Student: A proline sits in a loop of this site on phosphoribosylpyrophosphate synthetase from Marinilabiliaceae. The target is: MDTLSEAINTLIKEGFDENFRATEECVEALSSKKKYAPDALTIVKSYRFEGPTDPADEMVCFAIKANDGIKGTLVMSFNSEHSQAIETIQKIPGRI

The starting minibinder is: HKRLISKRTLRRWRRSVRFIEKFLIENGMDDLLDLLYDMFYYIEKEKDYEAAYEYADTLEKQLNKRVGKSKNKKAKRALDLLVRIKYYVQNYQ

Predicted structure:
């Protein structure tokens, strides 16, 4: 996978078709509107992509499985003006 | 107060939008141009990131249908630039 777009499309084909977003309080599934505590989720894979024109525009795509069986992706940007709730994402356990 | 996307980021994205625009024109996808222009209009002028996300998502789906499996470097870059804008805007909602 060479690009963020390719990673997302591949993960969707693998059943990770929910779109997750972190807030300061929780992780929200944008399609179902369900909210998850970070410990209800597991990061099973991650893919890192440098910015296409500016390396500071790095993005990471996380493949996430919820304990209710829902699978999805969470895309995080490292741009300095970006303020997605990084602390909430850091609480999500990795696969053991 | 609503957090706004900076002028520096908008300048960078204008270049990305021009790349995507050129790619669409060169490949006979002029029918997708209004989605691209509406996406950027809502980012730049209205600061309506929810509307911009919806246009970006629609454009991504249409573009994926046409070039999602392409090995062409310009097609891959156009789709990647669009997807990055979409997810960046998602985080401003």
């Amino acid at each position: 996978m060479d690009t963020l777009s390719e990673a997302i499309n591949t993960l969707i084909k693998e059943g990770f078709d929910e779109n997750f977003r972190a807030t300061e309080e929780c992780v929200e599934a944008l399609s179902s509107k369900k909210k998850y505590a970070p410990d209800a989720l597991t990061i099973v894979k991650s893919y890192r992509f440098e910015g296409p024109t500016d390396p500071a525009d790095e993005m990471v795509c996380f493949a996430i499985k919820a304990n209710d069986g829902i699978k999805g992706t969470l895309v995080m940007s490292f741009n300095s003006e970006h303020s997605q709730a990084i602390e909430t994402i850091q609480k999500i356990p990795g696969r053991i | 107060h609503k957090r706004l996307i900076s002028k520096r980021t908008l300048r960078r994205w204008r270049r990305s939008v021009r790349f995507i625009e050129k790619f669409l024109i060169e490949n006979g996808m002029d029918d997708l141009l209004d989605l691209l222009y509406d996406m950027f209009y809502y980012i730049e002028k209205e600061k309506d990131y929810e509307a911009a996300y919806e246009y970006a998502d629609t454009l991504e789906k249409q573009l994926n249908k046409r070039v999602g499996k392409s090995k062409n470097k310009k097609a891959k870059r156009a789709l990647d630039l669009l997807v990055r804008i979409k997810y960046y805007v998602q985080n401003y909602q």

How do they meet?

Tutor: The binder's fourth helix lies against that proline, target P52, and the target helix bearing L4, S5 and I8. Its first helix reaches target D57 and E81. All structures and effects here are predictions, untested by experiment.

Student: How do the binder mutations D80N and N91Q change binding?

Tutor: They erode predicted binding. On the fourth helix, N80 keeps a hydrogen bond to the target's L4 backbone but loses that to S5, while Q91 drops one to target Q84. The starting design remains the template, the best so far, on which each candidate builds.

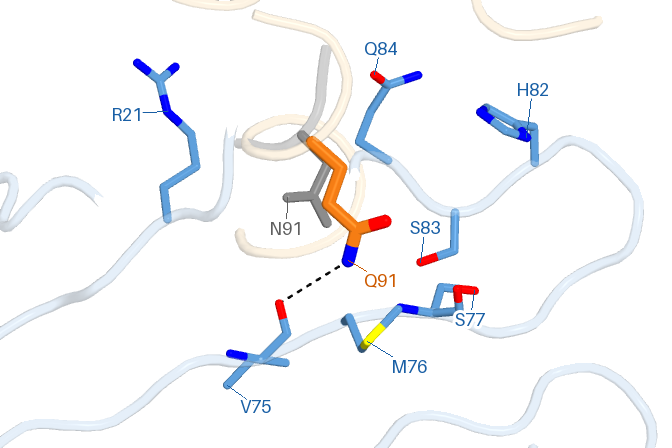
N91Q near target H82 and Q84, with the old side chain gray, the new orange and target residues blue. Dashes in these pictures mark polar contacts in a single prediction; only those that persist from model to model count as bonds in the text.

Student: Does combining S16W with D80N and N91Q compromise binding?

Tutor: Yes, in the prediction. On the first helix, W16 reaches target P52 and T53, where serine had no lasting contact, but positions 80 and 91 lose the same bonds as before.

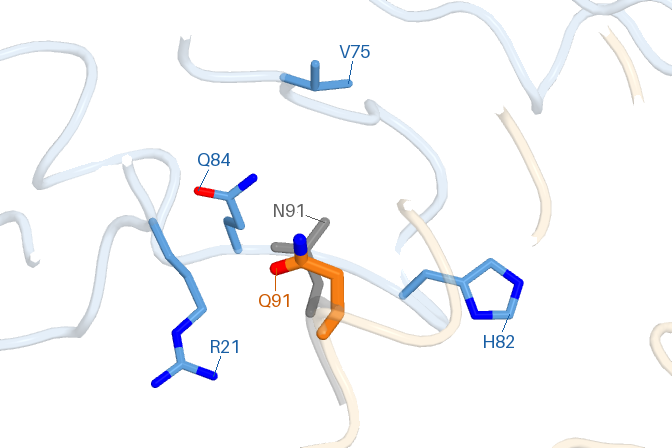
N91Q beside target H82 and Q84.

Student: What consequence do S6Y, K76Q and Y92R have?

Tutor: Modelled binding becomes much weaker. R92 pairs with target E81, but Y6 gives up a hydrogen bond there, and Q76 loses salt bridges to target D2 and E6. That acidic patch probably prefers a positive partner.

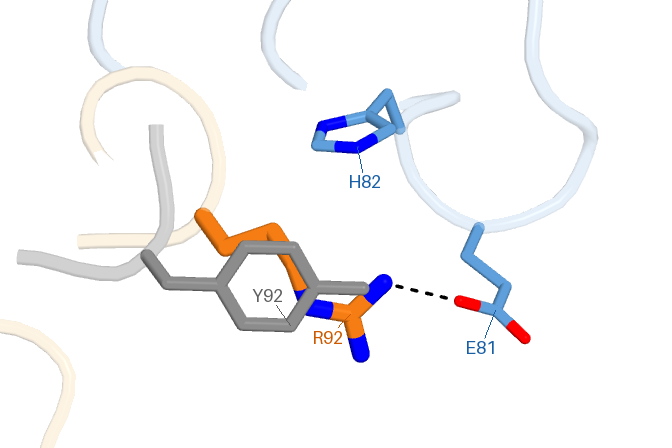
Y92R beside target E81 and H82.

Student: Are D80N, V83T and N91Q worth making?

Tutor: Probably not; binding is predicted to fall. T83 preserves valine's contacts with target L4 and S5, while N80 again bonds only to target L4. Aspartate's negative charge may better suit the exposed backbone amides where that target helix begins.

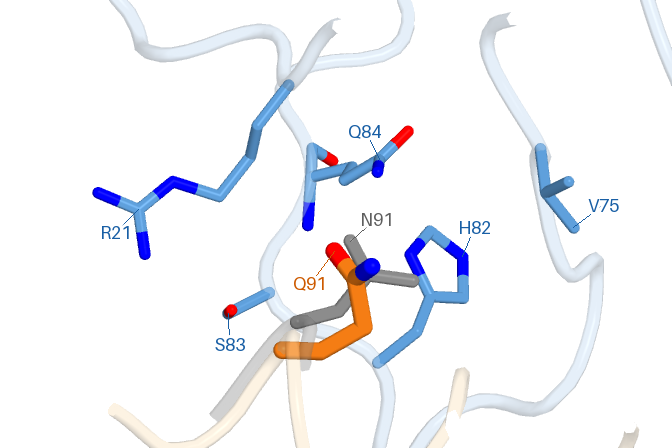
N91Q with target H82, S83 and Q84.

Student: Are T9H and V83L deleterious?

Tutor: Yes, they are predicted to be. H9 loses threonine's hydrogen bond to target E81. The larger L83 reaches target I8, but nearby binder D80 loses its hold on target T3 and L4.

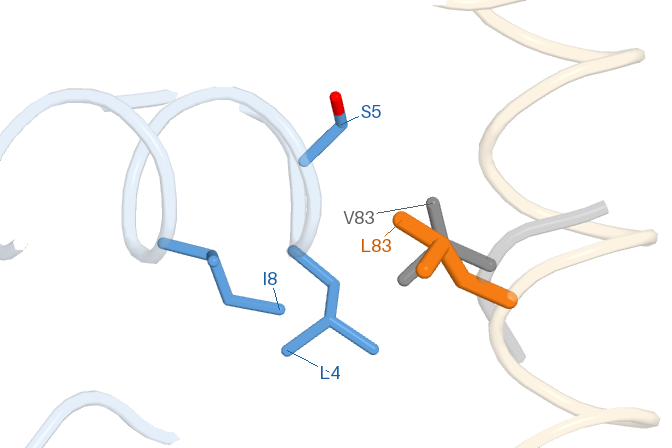
V83L with target L4, S5 and I8.

Student: Do R3K and R12Y favour or disfavour binding?

Tutor: They disfavour computed binding. In the opening loop, K3 loses arginine's hydrogen bonds to target E81 and S83. Y12 trades a salt bridge with target D57 for contact with target P52 and T53.

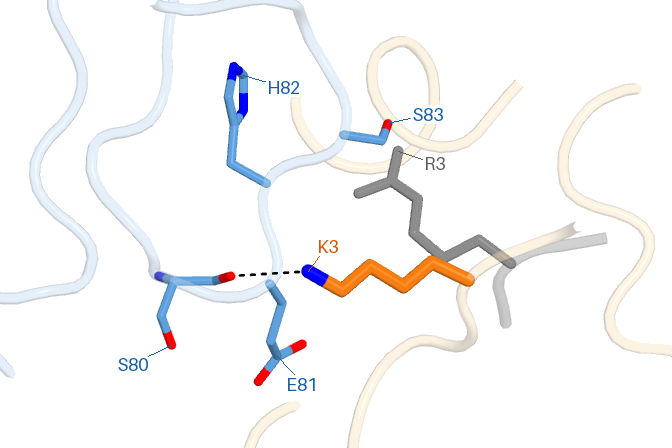
R3K near target E81, H82 and S83.

Student: How do D80N and Y88F change binding?

Tutor: They are expected to erode it. F88 still rests against target M59 and N79 but lacks the hydroxyl that bonded to target E81. N80 again removes the charge beside the target helix.

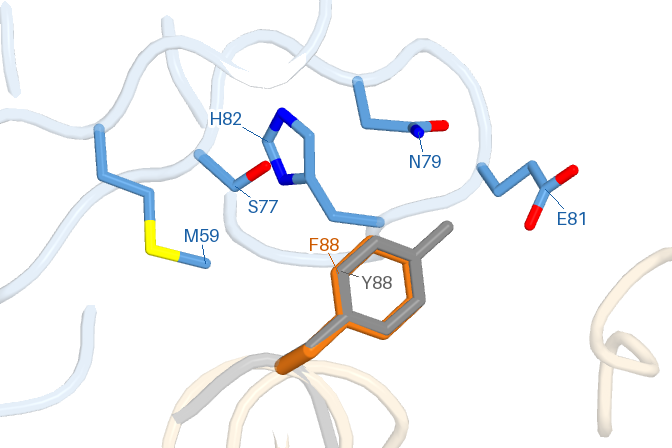
Y88F with target M59, N79 and E81.

Student: Do S16W, L59F and N91Q compromise binding?

Tutor: No, they strengthen predicted binding, and this candidate becomes the template. W16 covers target P52 and D57 and hydrogen-bonds to target T53. Position 59 stays off the interface, and Q91 loses the bond to target Q84. An aromatic ring against proline plausibly helps, though its contribution isn't isolated.

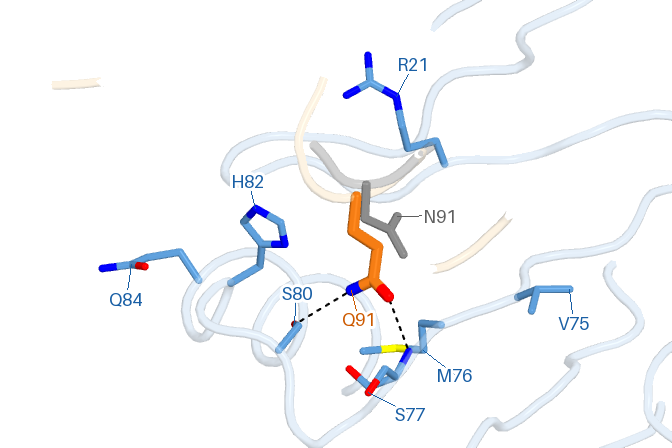
N91Q near target M76, S77 and H82.

Student: What follows from L4Y, R84L and Q91H?

Tutor: Predicted binding becomes far weaker. L84 still touches target P52 and M59 but cannot make arginine's hydrogen bonds to the target backbone at E50 and D57. H91 gains a bond to target V75, and Y4 has no stable contact.

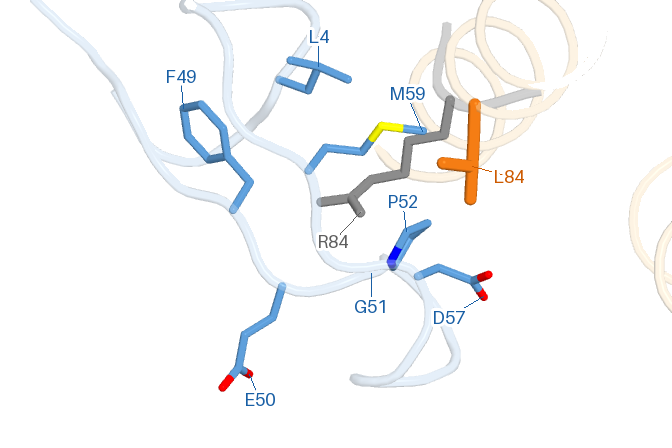
R84L among target E50, P52, D57 and M59.

Student: Are R3P and R84Y worthwhile?

Tutor: Probably not; a drop in binding is predicted. Y84 retains the bond to the target backbone at D57 but not E50, and P3 loses arginine's bond to target E81.

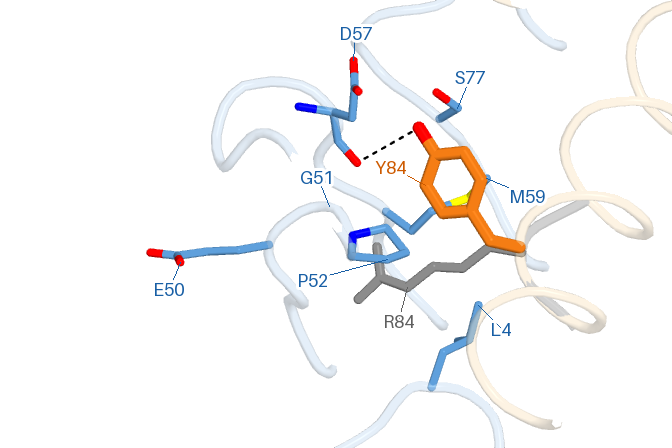
R84Y among target E50, P52, D57 and M59.

Student: Are R12I, K69H and L81I deleterious?

Tutor: Yes, according to the model. H69 removes a positive charge near target K13, and I81 still meets target P52. However, I12 forfeits the salt bridge to target D57, which may outweigh any relief from repulsion.

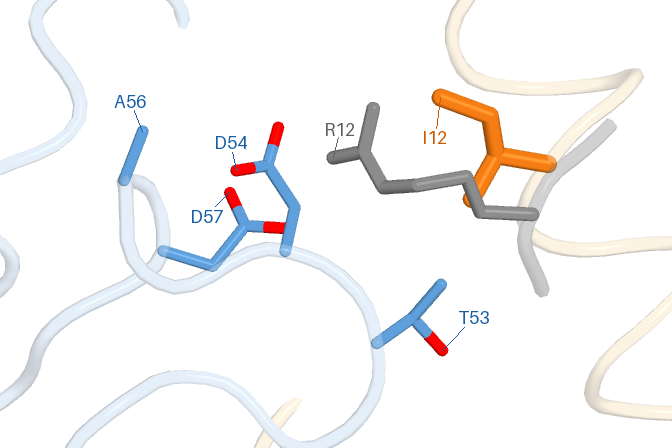
R12I near target D54 and D57.

Student: Do L81V and R84G favour or disfavour binding?

Tutor: They strongly disfavour modelled binding. V81 stays against target P52, but glycine removes arginine's hydrogen bonds and most of its packing. Binder R12 and W16 also lose contacts with that target loop.

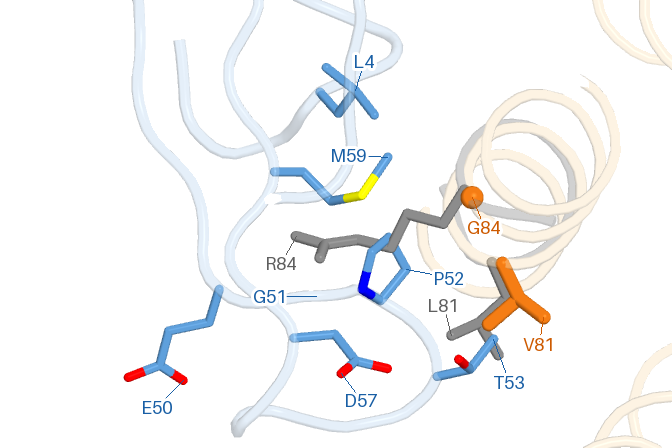
R84G and L81V near target P52, D57 and M59.

Student: How do R8P and Y92F change binding?

Tutor: They boost predicted binding, and both enter the template. P8 loses a salt bridge to target D54, while F92 leans on target H82 as tyrosine did. Binder R12 and D80 gain contacts, but the interface offers no clear explanation.

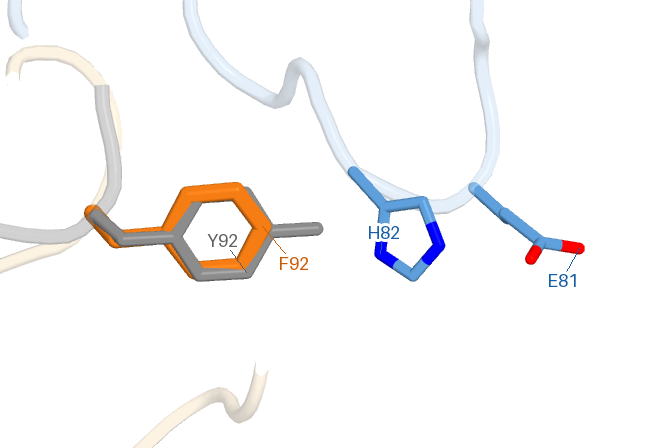
Y92F beside target E81 and H82.

Student: Do R3K, L81S and V83I compromise binding?

Tutor: Yes, computed binding suffers. K3 loses a hydrogen bond to the target's H82 backbone, and the small, polar S81 lets go of target P52. I83 keeps valine's contacts.

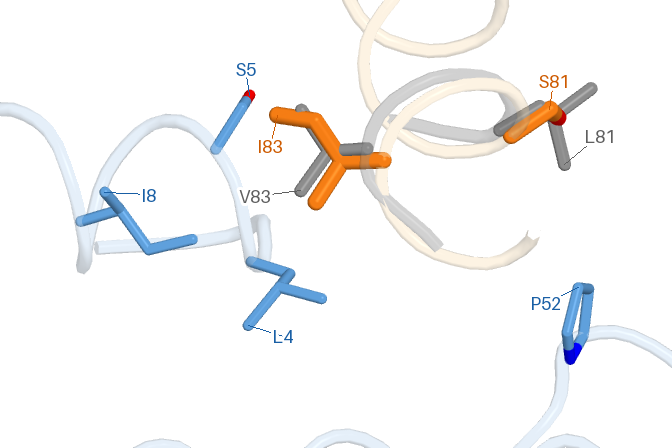
V83I and L81S with target L4, S5 and P52.

Student: What consequence do W16S, Q91S and F92Y have?

Tutor: Binding is predicted to become much weaker. S16 surrenders tryptophan's contacts with target P52, T53 and D57. S91 bonds to target H82 instead of V75, and Y92 adds a bond to target E81, apparently without compensating.

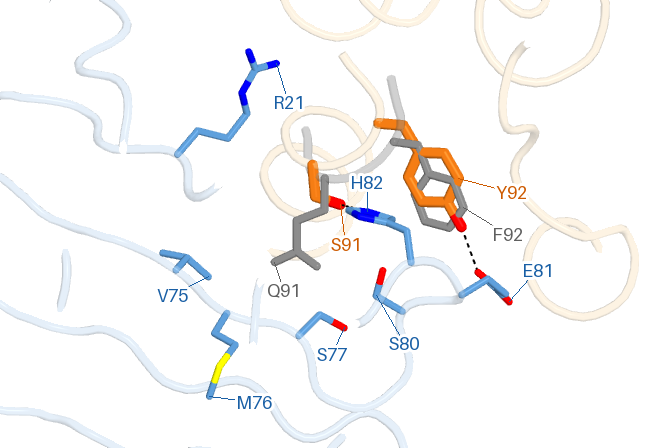
Q91S and F92Y near target V75, E81 and H82.

Student: Are E60W and V83T worth making?

Tutor: Probably, yes. A gain in binding is predicted, and both join the template. On the third helix, W60 reaches target I8, where glutamate made no lasting contact. T83 maintains contact with target L4 and S5. The added hydrophobic packing may explain it, though the mutations come together.

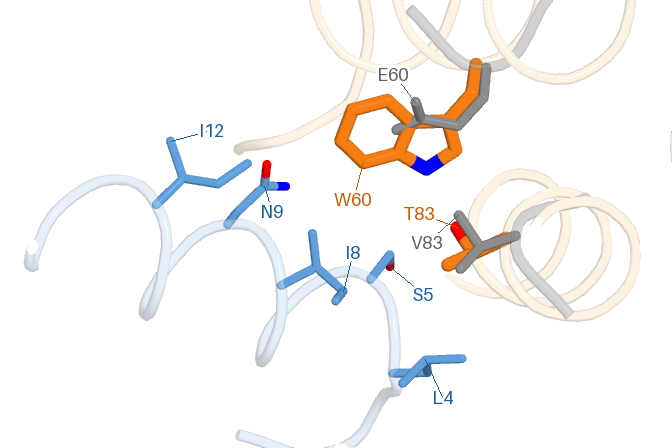
V83T and E60W with target L4, S5 and I8.

Student: Are R84F, Q91S and F92Y deleterious?

Tutor: Yes, predicted binding declines. F84 sits against target L4, G51, P52 and M59 but lacks arginine's hydrogen bonds. S91 loses glutamine's current contacts with target F20 and R21, and Y92 slips off target H82.

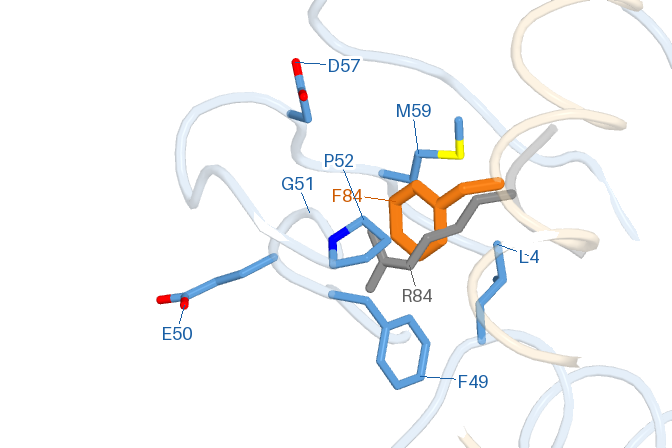
R84F among target L4, G51, P52 and M59.

Student: Which design comes out best?

Tutor: The template carrying R8P, S16W, L59F, E60W, V83T, N91Q and Y92F, predicted to bind far better than the start: HKRLISKPTLRRWRRWVRFIEKFLIENGMDDLLDLLYDMFYYIEKEKDYEAAYEYADTFWKQLNKRVGKSKNKKAKRALDLLTRIKYYVQQFQ

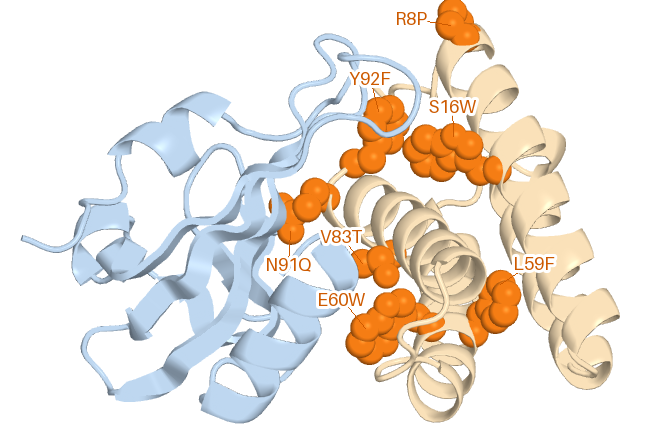
The final complex, with the target pale blue, the binder pale orange and side chains that differ from the start as orange spheres.

Student: What does this target want from a binder?

Tutor: The predictions favour surrounding the target's P52 loop with binder W16 and L81 for packing, R12 for charge pairing, and R84 for both packing and hydrogen bonds to the backbone. At the target helix, they favour binder K76 facing the acidic residues, D80 facing the backbone, a compact side chain at 83, and aromatic W60 and Y87 against target I8. Binder R3, Y88 and F92 hold the target loop around E81 and H82.

They argue against replacing binder R84, D80, R12 or R3, or shrinking W16 or L81 to serine. Every candidate doing so fares worse, although each also carries other mutations.